Editing a Nanobody Against a Bacterial Nucleotidyl Transferase Domain

The target is a bacterial protein containing a polymerase nucleotidyl transferase domain, and the chain shown may be just one domain of it. Its site is mostly helical, with a little adjoining loop. The binder is a 119-residue nanobody, numbered sequentially along its chain.

The target sequence: MQTAALDLPAEQIAEFCRKWQIQRLWLFGSVLRDDVSPHSDVDVLVEFAPEARWNLLDLAGIEQELSALIGRTVDLVDRQSVEQSDNWIRRQHILATARLWYAAR

The starting nanobody: QVQLVESGGGLVQAGGSLRLSCAASGYTSSIIVTGWYRQAPGKERELVAGIFSNGRPFYYADSVKGRFTISRDNAKNTVYLQMNSLKPEDTAVYYCAAVSSLYPGKYYWGQGTQVTVSS

The predicted pose of the binder on its target:
Amino acid sequence: MQTAALDLPAEQIAEFCRKWQIQRLWLFGSVLRDDVSPHSDVDVLVEFAPEARWNLLDLAGIEQELSALIGRTVDLVDRQSVEQSDNWIRRQHILATARLWYAAR
Amino acid sequence: QVQLVESGGGLVQAGGSLRLSCAASGYTSSIIVTGWYRQAPGKERELVAGIFSNGRPFYYADSVKGRFTISRDNAKNTVYLQMNSLKPEDTAVYYCAAVSSLYPGKYYWGQGTQVTVSS
């Protein structure tokens, strides 16, 4: 998947996702706009496999590793957290506009 | 493998300071984050502070914000926890933990260092 500001290494992303038990990744937010700065943060929505058990330190590490892989600062957002959010406007917008980047078979 | 060794714990009066060290050896290039945890008697272990391998802190517990500072010396592969304005409630065994990019889900833990804050 490519956007105007981002060249995404598909096989490296797939290896990363398999390693961290990631079922799906999406891009959302400013990275999907045509006018996005190459220095802006990349908003990434993640769905982990049901068996994944990552604590706060793991999640920080996953975010940092993905940032290094794509050369941009990543803001990693867990899909379950968005689905459970009281902020229904933000929830609806993210879930409706996110673009699939990776899916496990 | 990664080995972590904590030091710098001890007995200190309330209001005092201590500096904890977490020295890493082995495959330290695989470490992506390091955290300090603490466990008081009868309580669950809690994350106190976290730092990325590039030296940027990413987390402080609310109970320690403004008093504790996590930092890293890359030349020594050592992470520090500077603890100022210590309170009796900070009394705990402090552990450092590291997450590796090579072994997802594997935590490397130190043996712990006791911090006791007397009133």
């Amino acid at each position: 998947m490519q956007t105007a500001a981002l060249d995404l290494p598909a096989e490296q992303i797939a290896e990363f996702c398999r390693k961290w038990q990631i079922q799906r990744l999406w891009l959302f937010g400013s990275v999907l706009r045509d006018d996005v700065s190459p220095h802006s943060d990349v908003d990434v929505l993640v769905e982990f496999a049901p068996e994944a058990r990552w604590n706060l330190l793991d999640l920080a590490g996953i975010e940092q590793e993905l940032s290094a892989l794509i050369g941009r600062t990543v803001d990693l957002v867990d899909r379950q957290s968005v689905e459970q959010s009281d902020n229904w406007i933000r929830r609806q917008h993210i879930l409706a506009t996110a673009r699939l980047w990776y899916a496990a078979r | 493998q990664v080995q972590l060794v904590e030091s710098g714990g001890g007995l200190v009066q309330a209001g005092g300071s201590l500096r904890l060290s977490c020295a890493a050896s082995g495959y330290t290039s695989s470490i992506i984050v390091t955290g300090w945890y603490r466990q008081a008697p009868g309580k669950e272990r809690e994350l106190v502070a976290g730092i990325f391998s590039n030296g940027r802190p990413f987390y402080y517990a609310d109970s320690v914000k403004g008093r504790f500072t996590i930092s890293r010396d890359n030349a020594k592969n050592t992470v520090y926890l500077q603890m100022n304005s210590l309170k009796p409630e900070d009394t705990a065994v402090y552990y450092c933990a590291a997450v590796s990019s090579l072994y997802p889900g594997k935590y490397y833990w130190g043996q712990g260092t006791q911090v006791t804050v007397s009133s």

On the target, a loop carrying Trp54 and Asn55 leads into a helical stretch from Leu56 to Glu65, with Lys19 and Trp20 nearby. The nanobody approaches with its three binding loops, CDR1, CDR2 and CDR3, and some framework. Nothing here is measured in a lab: every structure and every outcome is a computed prediction. Each mutant is made from the best design so far, the incumbent, and judged against it.

In the starting binder, Phe58 of CDR2 rests on the target's Leu57 and Ala60, and Ser101 of CDR3 hydrogen bonds through its backbone to the target's Lys19. Would a mutant with Phe58 to Glu and Ser101 to Ile outcompete the incumbent? No, it is predicted to lose. The model cannot place it on the target with confidence, so there are no new contacts to read. Putting a charge against a nonpolar patch is a plausible cause, but this pair cannot tell us which edit is responsible.

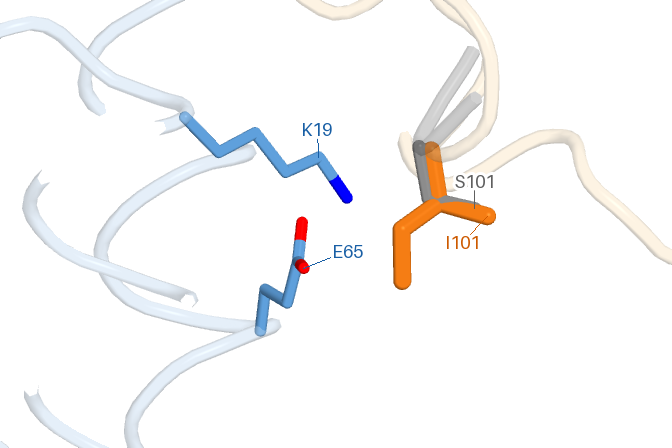
Ser101 to Ile, laid onto the earlier design's pose near the target's Lys19 and Glu65, with the old side chain gray, the new one orange and target residues blue. These views use one predicted model apiece and draw its polar contacts as dashes; only those that persist from model to model count as bonds in the text.

The binder's Phe52, in CDR2, lies against the target's Ala60 and Gln64. Its Tyr107, in CDR3, hydrogen bonds to the target's Asn55 and Asp58 and packs against both, as well as Leu57. Does the nanobody bind better with Phe52 to Tyr and Tyr107 to Asp? Yes, far better by prediction, and this mutant becomes the incumbent. Tyr52 stays on Gln64, and its added hydroxyl allows a hydrogen bond to the target's Glu63. Asp107 keeps a bond to Asn55 but sits close to Asp58, a like charge that would ordinarily repel it. Since the edits come together, neither can yet take the credit.

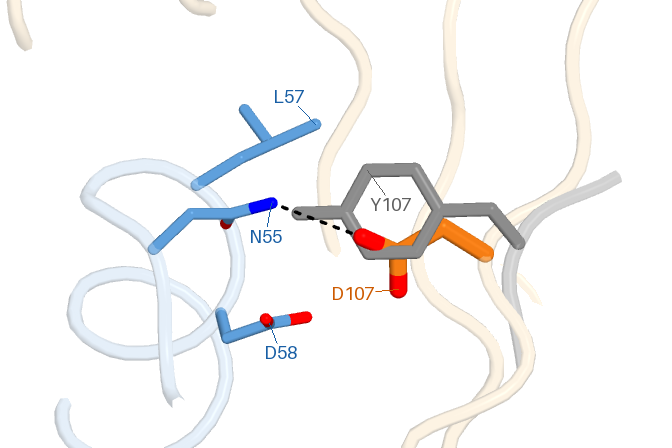
Tyr107 to Asp, with the target's Asn55, Leu57 and Asp58.

Pro104, in the binder's CDR3, leans on the target's Lys19 and Trp20. Is Pro104 to Gln a good idea or a bad one? Neither, really: predicted binding holds steady, and the incumbent stays. Gln104 finds no lasting contact, while the binder's Tyr37 picks up a hydrogen bond to the target's Asn55. Either the proline's packing is worth little or the new bond makes up for it.

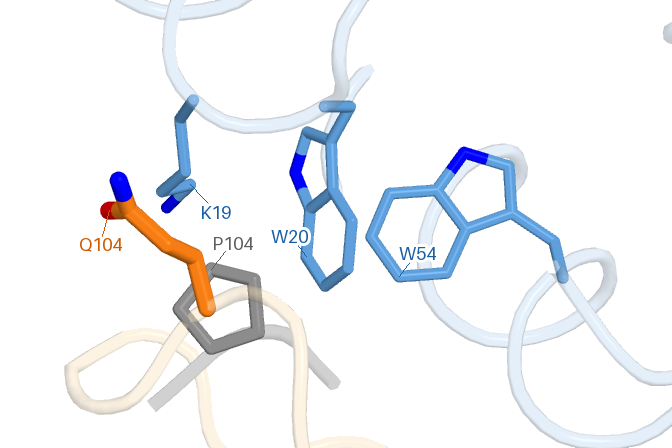
Pro104 to Gln, with the target's Lys19, Trp20 and Trp54.

The binder's Asn54, in CDR2, only grazes the target's Gln64. Would Asn54 to Ser beat the incumbent? Plausibly not; the two look evenly matched in the model, and Asn54 stays. The shorter serine makes no consistent contact with the target, and there was probably little to lose.

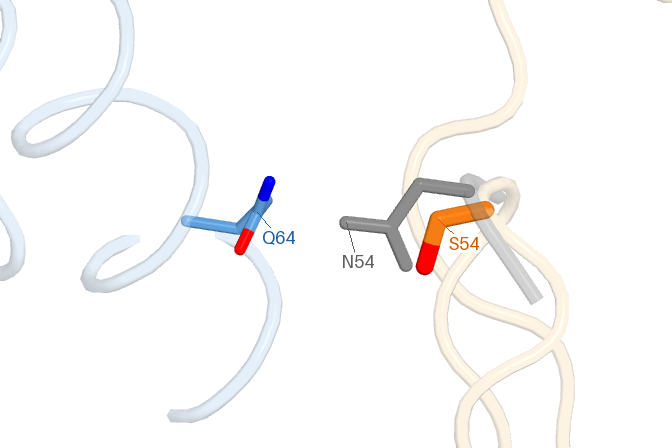
Asn54 to Ser, with the target's Gln64.

Ser100, in the binder's CDR3, just brushes the target's Trp20. Does Ser100 to Asp improve binding? No, it is expected to be about the same, so the edit is left behind. Asp100 brushes Trp20 just as lightly, and the binder's Pro104 gains contact with the target's Trp54. A charge this far to the edge can presumably remain in water, where it costs little.

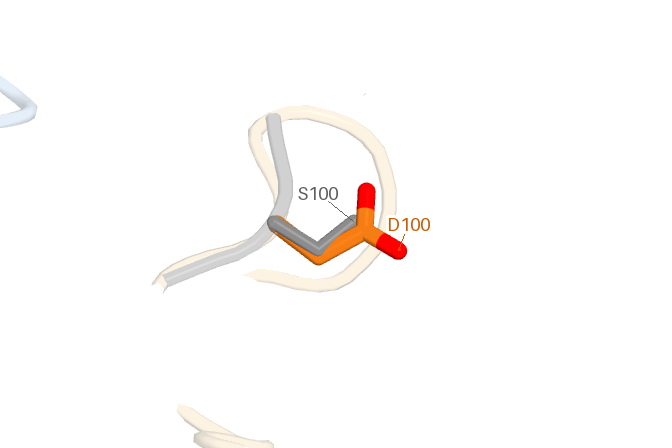
Ser100 to Asp, with no target residue close enough to be drawn.

Return to the binder's Tyr52, which bonds to the target's Glu63 and packs against Gln64. Would Tyr52 to Leu help or hurt? Neither: computed binding stays level, and the incumbent keeps its tyrosine. Leucine still meets Gln64, but its side chain cannot hydrogen bond. The bond to Glu63 therefore seems dispensable, which turns our attention to position 107 as a source of the earlier gain.

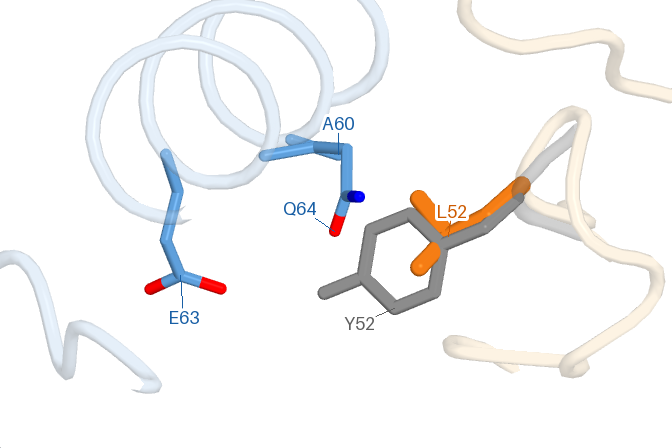
Tyr52 to Leu, with the target's Ala60, Glu63 and Gln64.

The ring of the binder's Phe58 still covers the target's Leu57 and Ala60. Would Phe58 to Asp, made alone, outcompete the incumbent? No, it is predicted to lose by a wide margin, and no reliable pose emerges. Aspartate likely leaves the nonpolar patch uncovered while offering a charge that has no partner there. This also makes Glu58 the stronger suspect in the first mutant, though it does not clear Ile101.

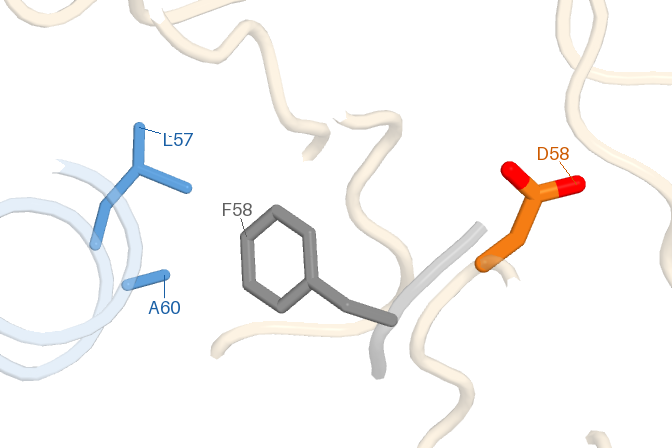
Phe58 to Asp, with the target's Leu57 and Ala60.

Val33, in the binder's CDR1, sits against the target's Leu57, Ala60 and Gly61. Does the nanobody bind better with Val33 to Thr? Yes, the prediction is better, and this is the new incumbent. Thr33 still packs on Ala60 and now hydrogen bonds to the backbone of Leu57. Threonine has nearly the shape of valine, with a hydroxyl in place of one methyl, so it probably adds the bond without spoiling the fit.

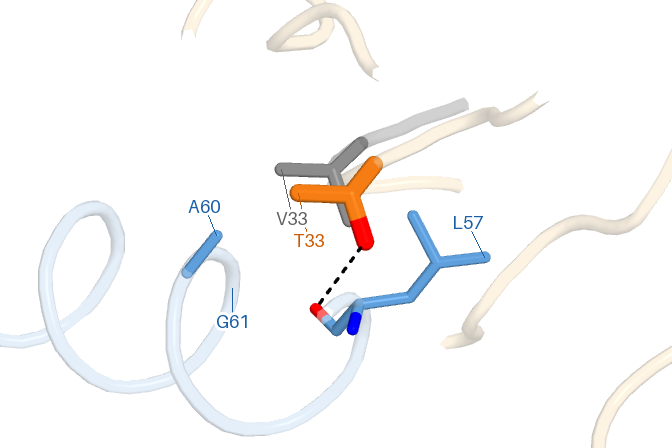
Val33 to Thr, with the target's Leu57, Ala60 and Gly61.

The binder's Asn54 remains in glancing contact with the target's Gln64. Is Asn54 to His a good idea or a bad one? Neither; predicted affinity hardly moves, and the incumbent stands. Histidine touches Gln64 no more firmly. With a smaller and a larger side chain both tolerated, this position appears to lie outside the working interface.

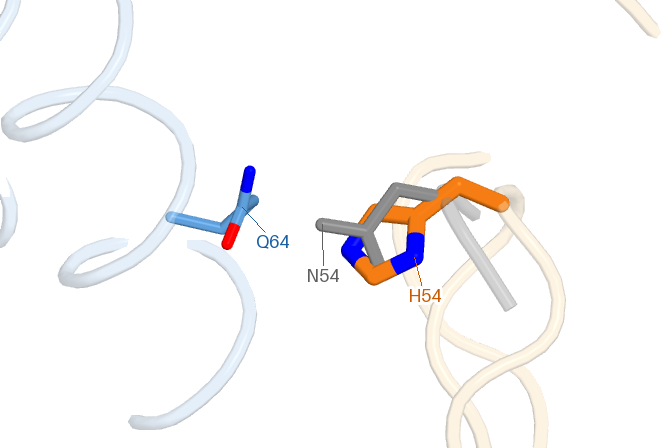
Asn54 to His, with the target's Gln64.

Gly35, in the binder's CDR1, makes only faint contact with the target's Leu57. Would Gly35 to Asp displace the incumbent? No, it is expected to bind far more weakly, and the model settles on no convincing pose. Glycine has no side chain, so its faint contact may mean that it leaves room for Leu57. Aspartate could crowd that space, bury a charge or disturb the nanobody's own fold, and we cannot tell which.

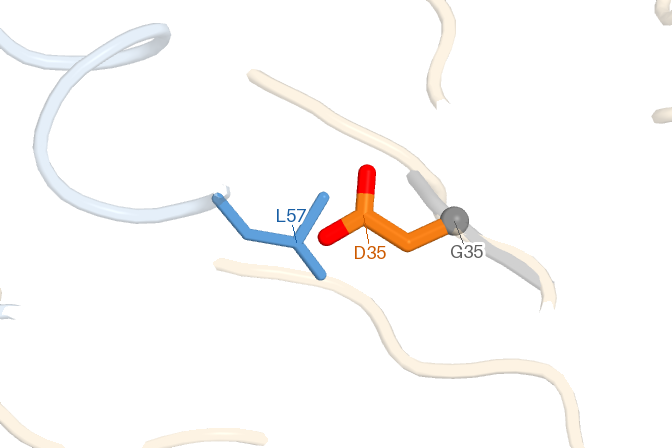
Gly35 to Asp, laid onto the earlier design's pose, with the target's Leu57.

The binder's Asp107 bonds to the target's Asn55 while sitting near the negative Asp58. Does binding improve with Asp107 to Tyr, which restores the original residue? No, it is predicted to be worse, so Asp107 stays. Tyrosine packs against Asn55 and Asp58 and bonds to Asp58, but the bond to Asn55 is gone, and the binder's Tyr37 loses its contact with the target's Leu57. This single edit shows that the model prefers aspartate here despite the like charge. The contacts do not fully explain why, since the starting tyrosine also bonded to Asn55; perhaps the bulky ring hinders close seating.

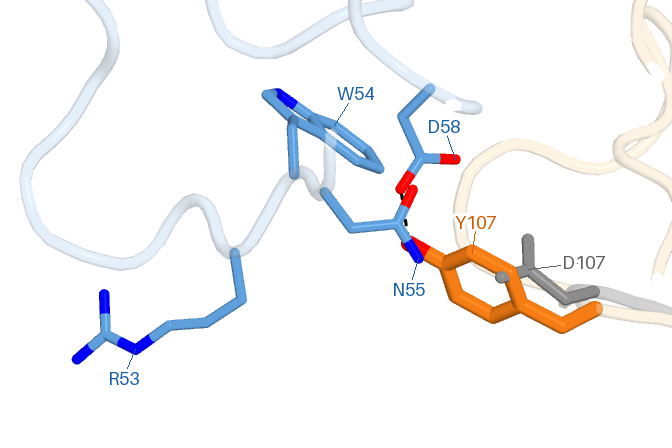
Asp107 to Tyr, with the target's Arg53, Trp54, Asn55 and Asp58.

Tyr59, in the binder's CDR2, rests on the target's Leu56. Would Tyr59 to Phe help or hurt? Neither, as modelled binding is essentially unchanged, and Tyr59 is kept. Phenylalanine rests on Leu56 too, which suggests that the ring makes the contact and the hydroxyl adds little.

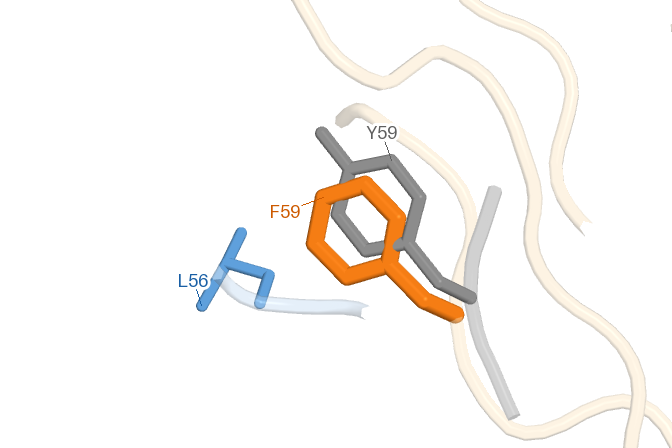
Tyr59 to Phe, with the target's Leu56.

In the incumbent, Ile32 of CDR1 packs against the target's Trp20 and Gly61. Would Ile32 to Leu come out ahead? Yes, it is predicted to, and it takes over as incumbent. Leu32 keeps both contacts and also reaches the target's Glu65. The binder's Thr33 gains packing on the target's Leu57, while its Tyr37 loses contact there, so that loss is evidently not always costly. Leucine is the same size as isoleucine but branches farther from the backbone, which may suit this surface better.

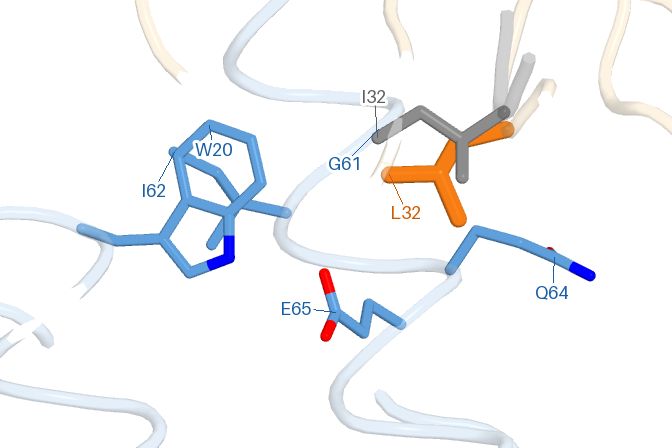
Ile32 to Leu, with the target's Trp20, Gly61, Ile62, Gln64 and Glu65.

The binder's Asp107 still has the target's Asn55 as a bonding partner and Asp58 as a neighbor. Does the nanobody bind better with Asp107 to Glu? No, about the same by prediction, and aspartate is retained. Glutamate makes the same bond and faces the same like charge. The position seems to accept either acid, with room for one extra carbon.

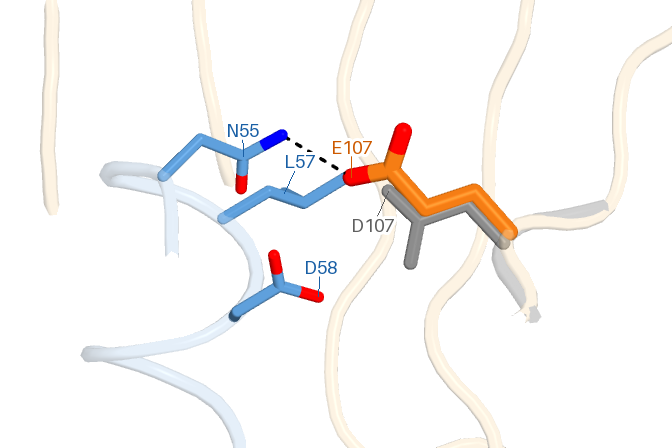
Asp107 to Glu, with the target's Asn55, Leu57 and Asp58.

Consider again the binder's Phe58, lying on the target's Leu57 and Ala60. Is Phe58 to Tyr a good idea or a bad one? A bad one: predicted binding drops, and the incumbent holds. Tyr58 keeps Ala60 but loses Leu57, perhaps because the ring shifts to accommodate its hydroxyl. Together with the acidic replacements, this suggests that the patch favors a wholly nonpolar side chain.

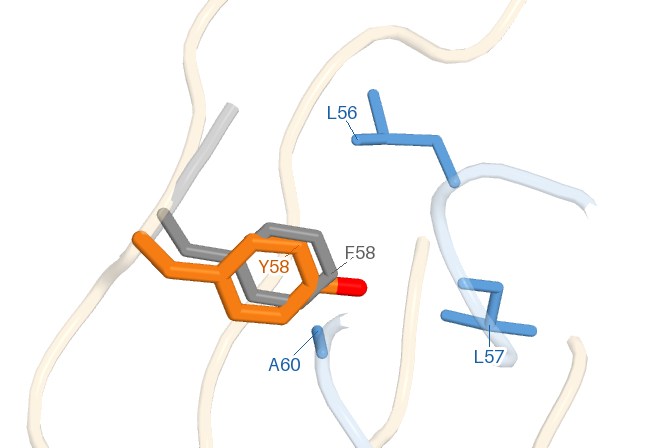
Phe58 to Tyr, with the target's Leu56, Leu57 and Ala60.

The binder's Tyr52 now packs on the target's Ala60 and Gln64 and bonds to Glu63. Would Tyr52 to Thr outcompete the incumbent? Plausibly not; the model finds them evenly matched, so Tyr52 remains. Threonine holds on to Gln64 alone. Elsewhere, the binder's Pro104 gains the target's Trp54, and Thr33 loses its packing on Leu57. As with leucine, neither the ring nor the bond to Glu63 appears necessary.

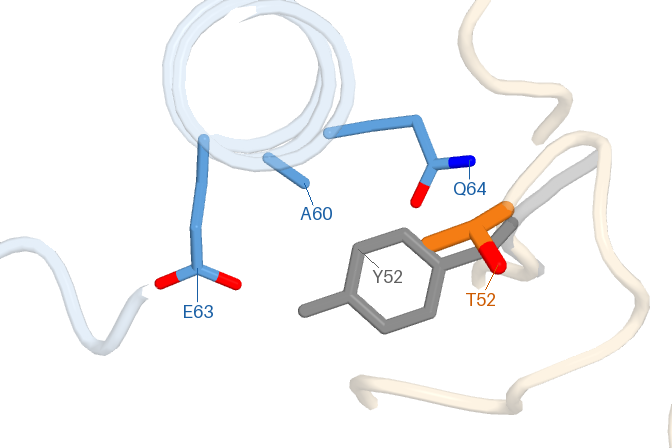
Tyr52 to Thr, with the target's Ala60, Glu63 and Gln64.

The best design overall carries four edits: Ile32 to Leu, Val33 to Thr, Phe52 to Tyr and Tyr107 to Asp. It is predicted to bind far better than the starting nanobody, and its interface is modelled with confidence.

Its sequence: QVQLVESGGGLVQAGGSLRLSCAASGYTSSILTTGWYRQAPGKERELVAGIYSNGRPFYYADSVKGRFTISRDNAKNTVYLQMNSLKPEDTAVYYCAAVSSLYPGKDYWGQGTQVTVSS

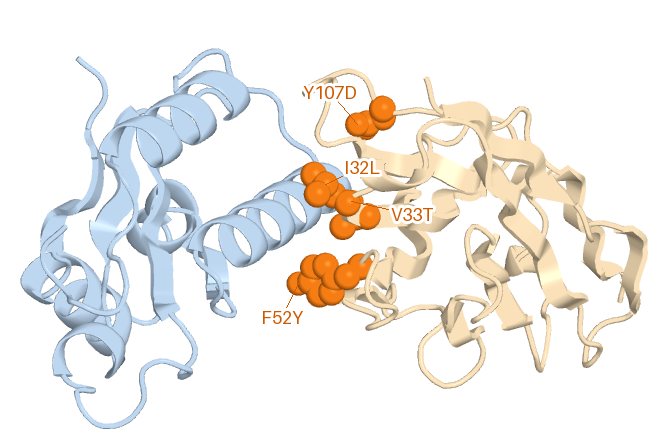
The whole final complex, with the target pale blue, the binder pale orange and the side chains that differ from the start as orange spheres.

So what does this target want? The predictions favor a close, largely nonpolar fit around its Leu57, Ala60 and Gly61. On the binder, that means phenylalanine at 58 to cover Leu57 and Ala60, threonine at 33 to pack there and bond to the Leu57 backbone, and leucine at 32 to span Trp20, Gly61 and Glu65. At 107, they favor aspartate or glutamate, bonded to the target's Asn55, over tyrosine. Either ring tried at 59 serves against the target's Leu56. The binder's Leu47 on Leu56, Val99 on Leu57 and Asp58, and Ser101 backbone on Lys19 complete the interface, though none is tested alone.

Binder positions 52, 54, 100 and 104 tolerate the replacements tried, with no predicted gain. What the predictions warn against is polarity or added bulk right beside the target's Leu57: an acid or even a ring hydroxyl at binder position 58, or aspartate in place of the glycine at 35.